The target here is Protein C10 from a mollusc, and the chain shown may be only one domain of it. The binder is a nanobody, a single antibody domain that reaches its target mainly through three variable loops, CDR1, CDR2 and CDR3, held on a conserved framework. Residues are numbered sequentially along each chain, not by an antibody scheme.

Target sequence: MAAPLQHFSLQDCKNALSDVLDALKEGENFQRLEEAKISAGNDMLRTMQIVFPVATNIQMTVIERYGFPPDGEGIIRFTQAVKMYEKQDEEIQQLNHALKTLLIPSVTVVPSGPEQHNGS

Starting nanobody: QVQLVESGGGSVQAGGSLRLSCAASGVTSSIYTMGWFRQAPGKQREFVAAINIRFDSTYYADSVKGRFTITRDNAKNTMYLQMDSLKPEDTAVYYCNAVSGLPPETVKNYWGQGTQVTVSS

Predicted complex (target, then binder):
């Protein structure tokens, strides 16, 4: 049961990461992700509860085209494959870094502009 | 369906170190994010650190960056928080958190019972 993920090549990994990045930045998926970010605001707990699940679901649907089961196990296997290829390839390192950067936490940021400086 | 048990809390002098553990049990295959939150007496609970298992990424509150390190052992379903250079301001009850559920509408949020960390001057 765990053995069927065959033929996930280095080039497949590059293509899959690029597809995940594209999906997070376009169309209905981008709109859902943006709506989730608005709903969560600056709260990290809400980000974990609302934003991360939406992003994970988008990733899951994309990597299914590359033979990963559309569930939590499939995403873990994908992440492990990326980590393996990342050690061998600079482009995969760059793609993976870009993916991680897209999921920016917005916790701890308190508006600190002139309003806070003026006291209230 | 998911149970979280924290351990490793205690008392230490400022500048010391502690290592917290959070062991997850039950239906753990759908956990994709785990984190630590803390609450000091009379204050609101605040975020400390989190790990997103699906994207293999970590997140830290500014107040702990460079001093705390979050890691996870997937085989044991256990998350760790290494706390170095502890300050009296780190005194709080630390809570483990896990988020599970796919698709997004089935998301569930789990909390442990908390473990006390006391940092004395």
């Amino acid at each position: 049961m765990a053995a069927p993920l065959q033929h996930f090549s280095l080039q497949d990994c590059k293509n899959a990461l690029s597809d995940v990045l594209d999906a997070l930045k376009e169309g209905e998926n981008f709109q859902r992700l943006e709506e989730a970010k608005i709903s969560a605001g600056n709260d990290m707990l809400r980000t974990m509860q609302i934003v991360f699940p939406v992003a994970t679901n988008i990733q899951m649907t994309v990597i299914e085209r590359y033979g990963f089961p559309p569930d939590g196990e499939g995403i873990i296997r994908f992440t492990q494959a990326v980590k393996m290829y990342e050690k061998q390839d600079e482009e995969i390192q760059q793609l993976n870094h870009a993916l991680k950067t897209l999921l920016i936490p917005s916790v701890t940021v308190v508006p600190s502009g002139p309003e806070q400086h003026n006291g209230s | 369906q998911v149970q979280l048990v924290e351990s490793g809390g205690g008392s230490v002098q400022a500048g010391g170190s502690l290592r917290l553990s959070c062991a997850a049990s039950g239906v753990t295959s759908s956990i994709y994010t785990m984190g630590w939150f803390r609450q000091a007496p009379g204050k609101q609970r605040e975020f400390v650190a989190a790990i997103n298992i699906r994207f293999d990424s970590t997140y830290y509150a500014d107040s702990v960056k460079g001093r705390f390190t979050i890691t996870r052992d997937n085989a044991k379903n256990t998350m760790y928080l290494q706390m170095d250079s502890l300050k009296p301001e780190d005194t709080a009850v630390y809570y483990c958190n896990a988020v599970s559920g796919l698709p997004p509408e089935t998301v569930k949020n789990y909390w442990g019972q908390g473990t006390q960390v006391t940092v004395s001057s």

All structures and binding effects described here come from computation, and none has been measured in a laboratory.

The site on the target is built almost entirely from helices. One stretch presents M44, L45, M48, Q49, F52, P53, T56 and N57, with Q59 and M60 just beyond. A second contributes G72, I75, I76, T79 and K83, and a third L99, K100 and L103, with I104 in the loop that follows. The surface is therefore mostly greasy, with a few polar side chains and two positive charges, K83 and K100.

The starting nanobody meets it with all three loops and some framework. In CDR1, Y32 and T33 rest against F52 and its neighbors. In CDR2, R54 and F55 reach the second and third stretches, D56 pairs with the two lysines, and Y59 covers M44, F52 and P105. In CDR3, V99 and N109 sit over Q49, while P104 and V107 lean on P53. This design is the first template; each variant is compared with the current template, which is replaced only when a variant improves on it.

The first variant carries the mutation F55W, in CDR2. It is predicted to leave binding about unchanged, so the template stays. F55 lies against the target's A55, T56, Q59, L99 and L103. W55 keeps all of these but T56, and its backbone adds a hydrogen bond to K100. Both side chains are large and aromatic, which probably explains why so little changes.

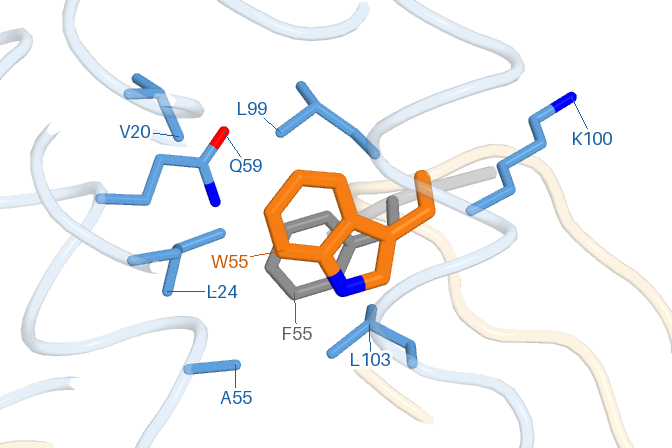
F55W in close-up, with the old side chain gray, the new one orange and target residues, including Q59, L99 and L103, blue. Dashes in these pictures mark polar contacts in a single prediction; some don't hold up in repeat predictions, and the text doesn't count them.

The next variant pairs Y59L in CDR2 with L102H in CDR3. It is predicted to weaken binding, and the template is kept. L59 still touches the target's M44 but loses F52, and trades P105 for I104. H102 finds no lasting partner, whereas L102 had rested on T56. The whole pose also shifts, and both Y32 and P104 lose P53. Less greasy contact may be the cause, but the two mutations cannot be separated here.

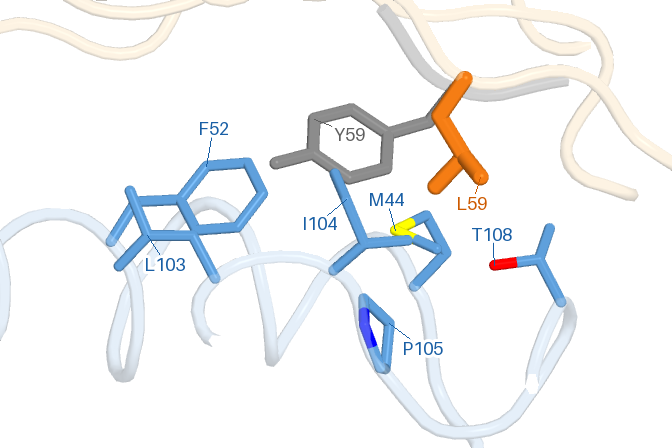
Y59L in close-up, with the target's M44, F52 and I104 among the residues drawn.

P103H, in CDR3, comes next. It is predicted to make little difference to binding, and the template does not change. P103 only grazes the target's N57, and H103 does much the same, touching P53 lightly as well. Around it, Y32 gives up P53 for G72, and P104 loses both P53 and N57. A residue this marginal probably has little influence of its own, though the contacts don't explain why the neighbors' losses cost nothing.

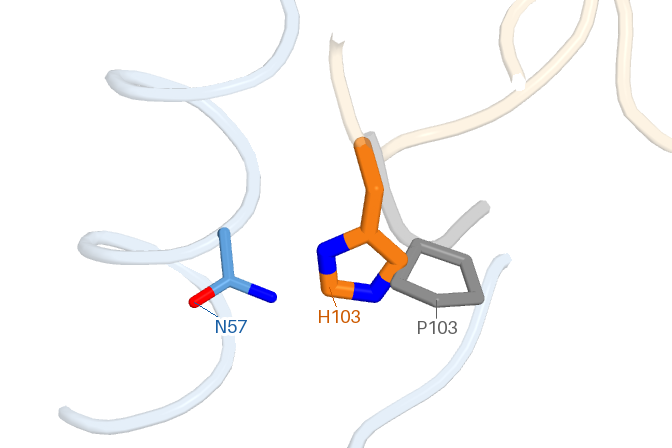
P103H beside the target's N57, with the old binder laid onto the new pose.

In the following variant, A50H alters the start of CDR2. It is predicted to weaken binding greatly, and the template stays in place. A50 is a small side chain resting on the target's M48, near the middle of the interface. With H50 the model cannot settle on a reliable placement, so no new contacts can be read. Histidine is much larger than alanine and may simply not fit in that space.

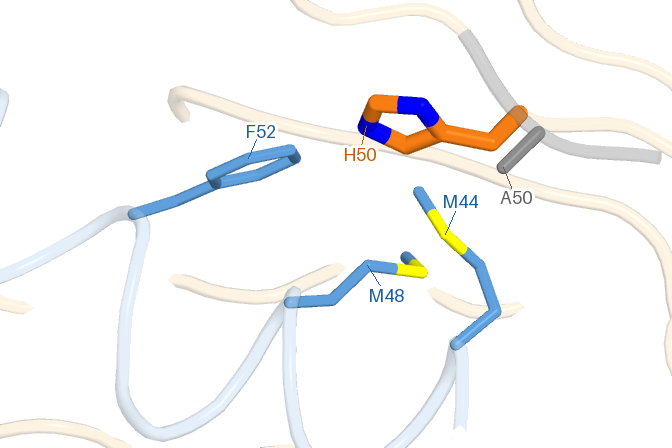
A50H in close-up, with the target's M44, M48 and F52.

V107A shortens a side chain in CDR3. The variant is predicted to bind about as well as the template, which is retained. V107 leans on the target's P53, and A107 still does, while Y32 picks up a contact with T56. The smaller side chain is probably enough to hold this modest contact.

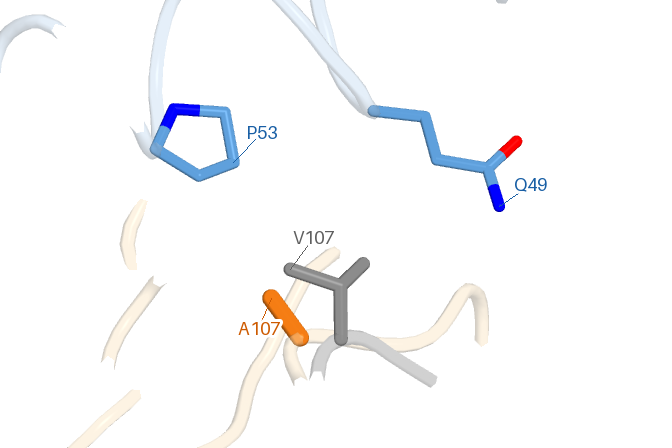
V107A in close-up, with the target's Q49 and P53.

Two CDR2 mutations arrive together in the next variant, N52D and Y59A. It is predicted to weaken binding, so the template is unchanged. N52 had rested on the target's F52, which D52 only brushes. Y59 had covered M44, F52 and P105, and A59 reaches nothing reliably. Y32 and A50 also lose contacts, with P53 and M48, while R54 gains a hydrogen bond to T56. Removing a large aromatic side chain and placing a charge beside a greasy one may both hurt, but this variant cannot say which matters more.

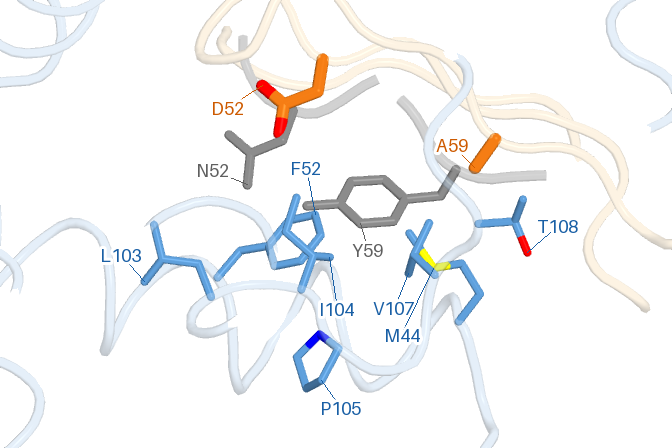
Y59A and N52D in close-up, with the target's M44, F52 and P105 among the residues drawn.

N109T falls near the end of CDR3. It is predicted to strengthen binding, and this variant becomes the new template. N109 both hydrogen-bonds to the target's Q49 and lies against it. T109 keeps the hydrogen bond but loses the broader contact. On contacts alone this looks like a small loss, so they don't account for the gain.

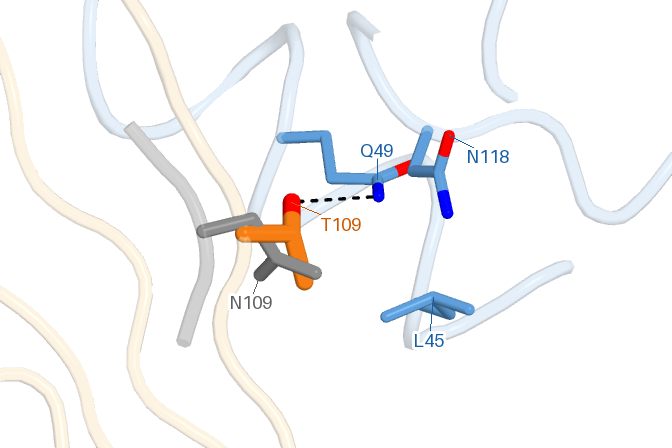
N109T in close-up, with the target's L45, Q49 and N118.

R54Y, in CDR2, is tried on that new template. It is predicted to strengthen binding further, and the template now carries Y54 as well as T109. R54 lies over the target's T56 and I75, and its backbone hydrogen-bonds to T79. Y54 keeps all of this and adds G72 and I76. An uncharged aromatic ring probably suits this largely greasy patch better than arginine's positive charge.

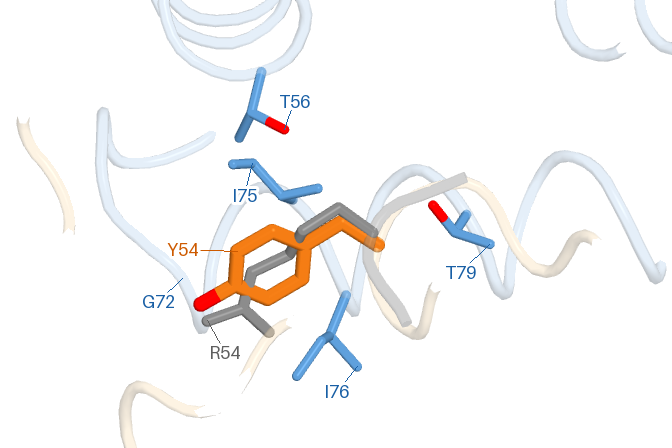
R54Y in close-up, with the target's T56, G72, I75, I76 and T79.

Still in CDR2, S57A removes a hydroxyl group. Binding is predicted to stay about the same, and the template is kept. S57 rests on the target's K100, and so does A57; elsewhere, L102 loses P53. The hydroxyl makes no hydrogen bond to the target in the model, which is probably why it can be spared.

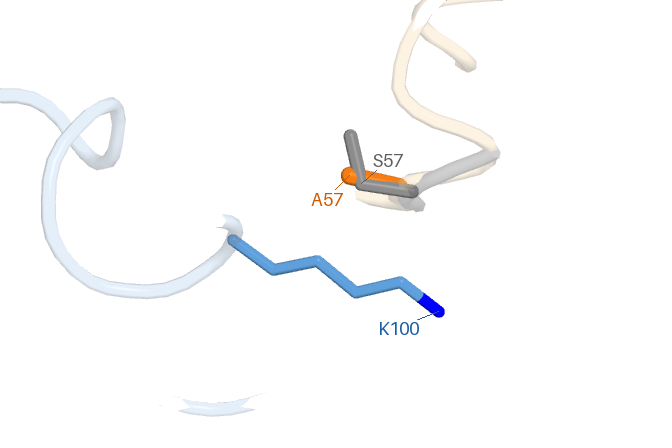
S57A in close-up, beside the target's K100.

G35S adds a small side chain at the end of CDR1. The variant is predicted to be no better or worse than the template, which remains. G35 only grazes the target's M48, while S35 rests on it properly, but A50 loses its own contact with the same methionine. One contact seems to replace another, which may be why nothing is gained.

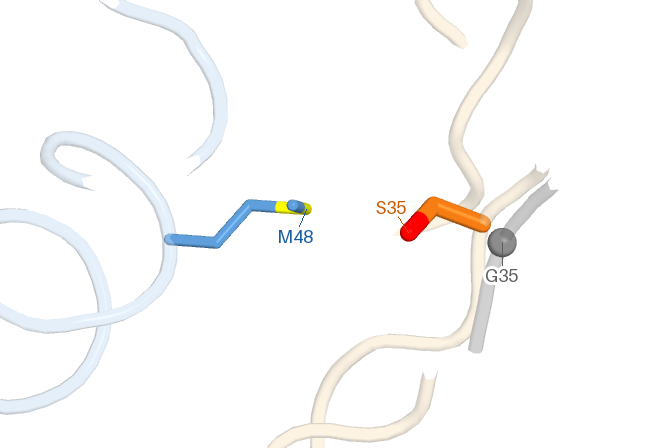
G35S in close-up, beside the target's M48.

Y32F, also in CDR1, takes away a hydroxyl group. It is predicted to have no clear effect on binding, and the template stays. In this template the side chain of Y32 hydrogen-bonds to the backbone of the target's M48 and lies against F52 and P53. F32 keeps both greasy contacts and loses the hydrogen bond. Nearby, L102 gains M60 and P104 loses P53. The ring probably matters more here than the hydroxyl.

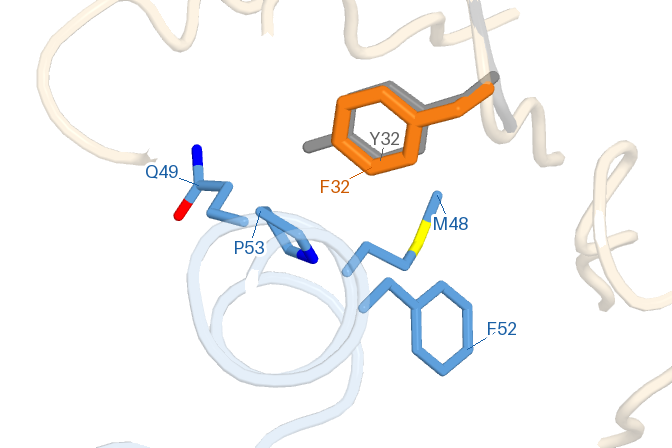
Y32F in close-up, with the target's M48, Q49, F52 and P53.

N97D puts a negative charge into CDR3. Predicted binding is about level with the template, which does not change. N97 only skims the target's L45 and M48, and D97 does the same, though L102 loses its contact with P53. So slight a contact probably gives the charge little to act on.

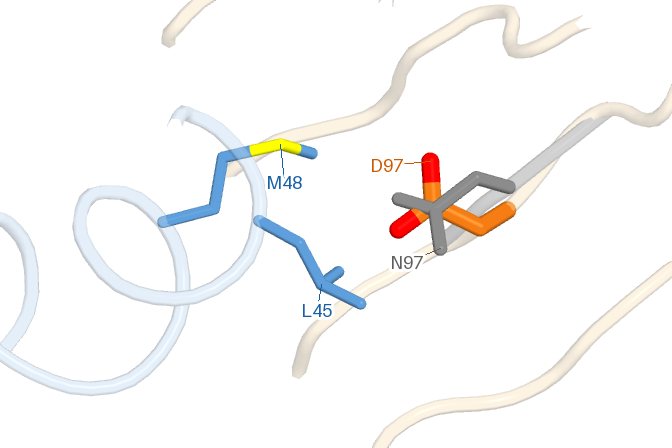
N97D in close-up, with the target's L45 and M48.

S57P returns to the CDR2 position already tried as alanine. It is predicted to weaken binding greatly, and the template is kept. P57 still rests on the target's K100, so the direct contact survives. The damage shows next door: Y54 loses G72, I76 and its backbone hydrogen bond to T79, gaining only Q59, while I53 and F55 pick up I75 and L17. Proline restricts the backbone, which may pull this part of the loop out of place.

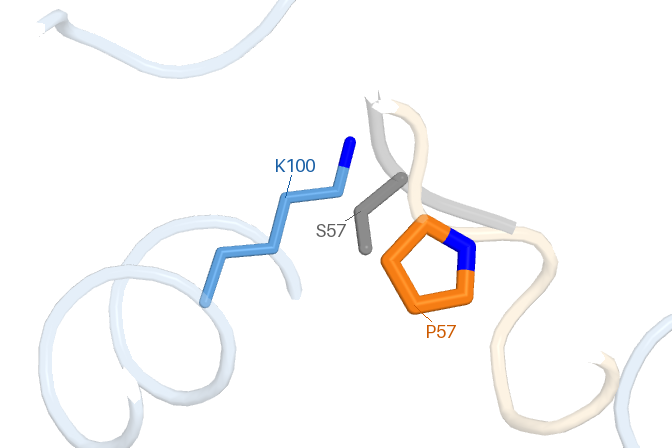
S57P in close-up, beside the target's K100.

N97F places a large aromatic side chain where the aspartate was tried. It is predicted to leave binding roughly where it was, and the template holds. F97 makes a fuller contact with the target's M48 and no longer touches L45. F47 also gains M48, but Y32 loses P53, T33 loses F52 and A50 loses M48. The new contact is probably offset by those lost around it.

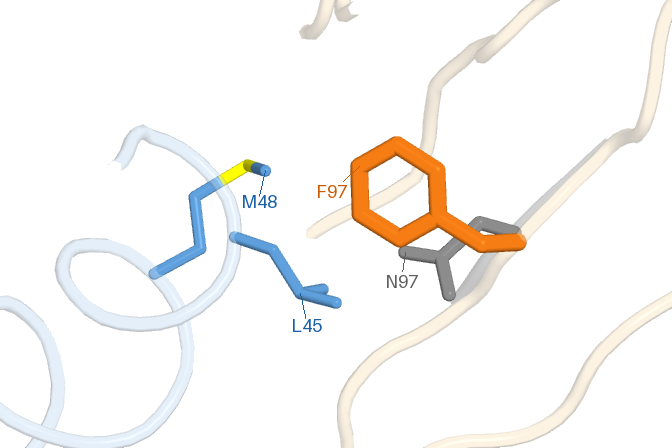
N97F in close-up, with the target's L45 and M48.

The next variant combines F55I in CDR2 with V99L in CDR3. It is predicted to strengthen binding, and it becomes the template. F55 touches the target's A55, T56, Q59, L99 and L103, whereas I55 keeps only the two leucines. L99 of the binder rests on M48 and Q49 just as V99 did, and L102 gains M60. Fewer contacts at position 55 don't explain a gain, and the two mutations can't be credited separately.

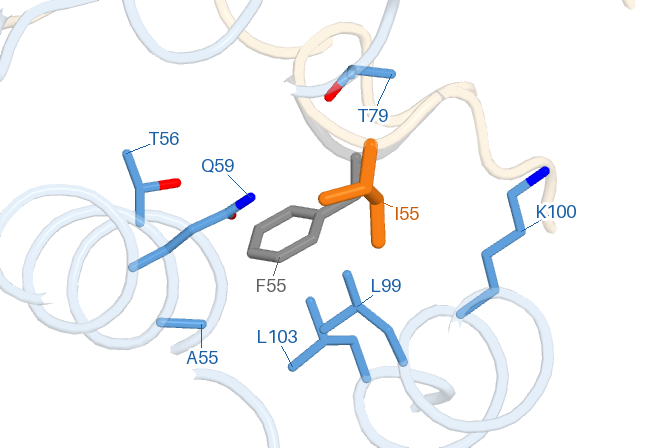
F55I in close-up, with the target's L99 and L103 among the residues drawn.

D56A removes a negative charge from CDR2. It is predicted to weaken binding, so the template is unchanged. D56 forms a salt bridge with the target's K83, and its backbone hydrogen-bonds to K100. A56 has neither and only skims T79 and K83. Losing the charge that answers a lysine is the likely reason.

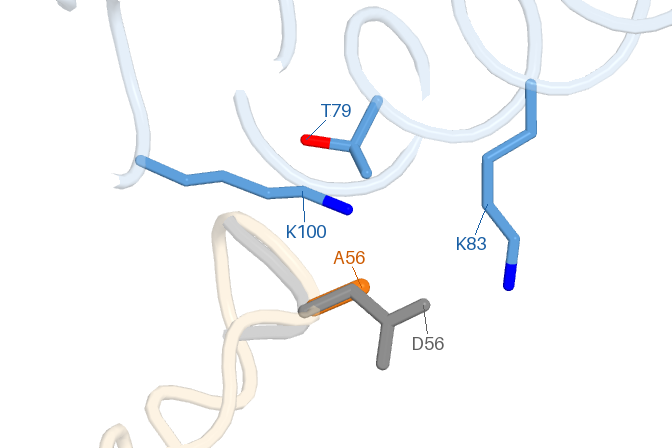
D56A in close-up, with the target's T79, K83 and K100.

Y59L appears again, this time with L99V, which restores the original valine in CDR3. The variant is predicted to weaken binding, and the template stands. Y59 covers the target's M44, F52 and I104; L59 keeps M44 and I104 but loses F52. V99 touches M48 and Q49 as L99 did, and V107 gains Q49. The lost aromatic contact may be to blame, though a contribution from position 99 can't be excluded.

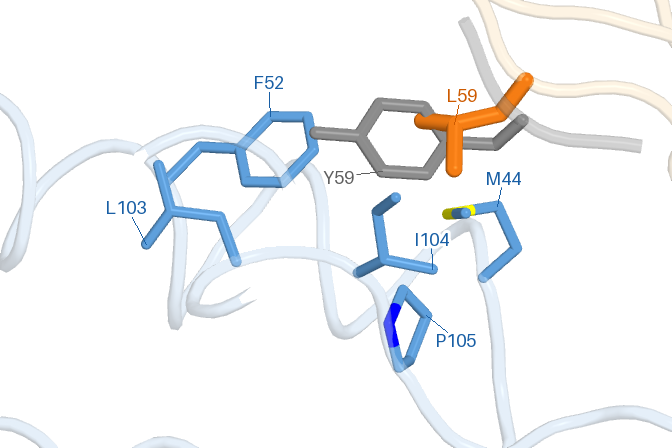
Y59L in close-up, with the target's M44, F52 and I104 among the residues drawn.

The best design overall is thus the template carrying N109T, R54Y, F55I and V99L. It is predicted to bind far more strongly than the starting nanobody, and its modelled interface is confident.

Final nanobody: QVQLVESGGGSVQAGGSLRLSCAASGVTSSIYTMGWFRQAPGKQREFVAAINIYIDSTYYADSVKGRFTITRDNAKNTMYLQMDSLKPEDTAVYYCNALSGLPPETVKTYWGQGTQVTVSS

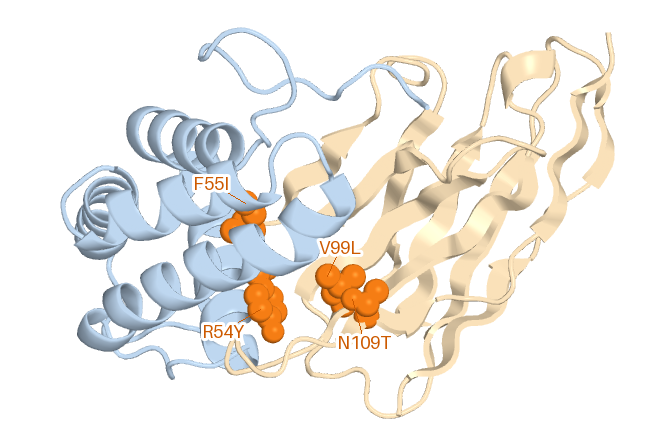
The whole final complex, with the target pale blue, the binder pale orange and the side chains that differ from the start shown as orange spheres.

Taken together, the predictions favor a binder that covers the greasy helices closely and answers their lysines with negative charge. CDR2 carries much of the interface. Position 54 does better with tyrosine than with arginine over T56, G72, I75 and I76. Position 56 needs its aspartate for K83. Position 59 seems to want its tyrosine over M44 and F52, since every variant that replaces it is weaker, though each also changes a second residue. Position 55 accepts phenylalanine or tryptophan about equally, and isoleucine appears in an improved design, but only together with leucine at 99.

In CDR3, threonine is favored over asparagine at 109, where it keeps the hydrogen bond to Q49. In CDR1, position 32 needs an aromatic ring against F52 and P53, as far as these variants show, but not necessarily the hydroxyl. Positions 35, 97, 103 and 107 tolerate the changes tried, so they offer little leverage.

Two things are best avoided: a bulky histidine at position 50, where alanine sits close to M48, and proline at position 57, where alanine is harmless. The second carries a general lesson: a mutation can keep its own contact and still be predicted to spoil binding by disturbing its neighbors.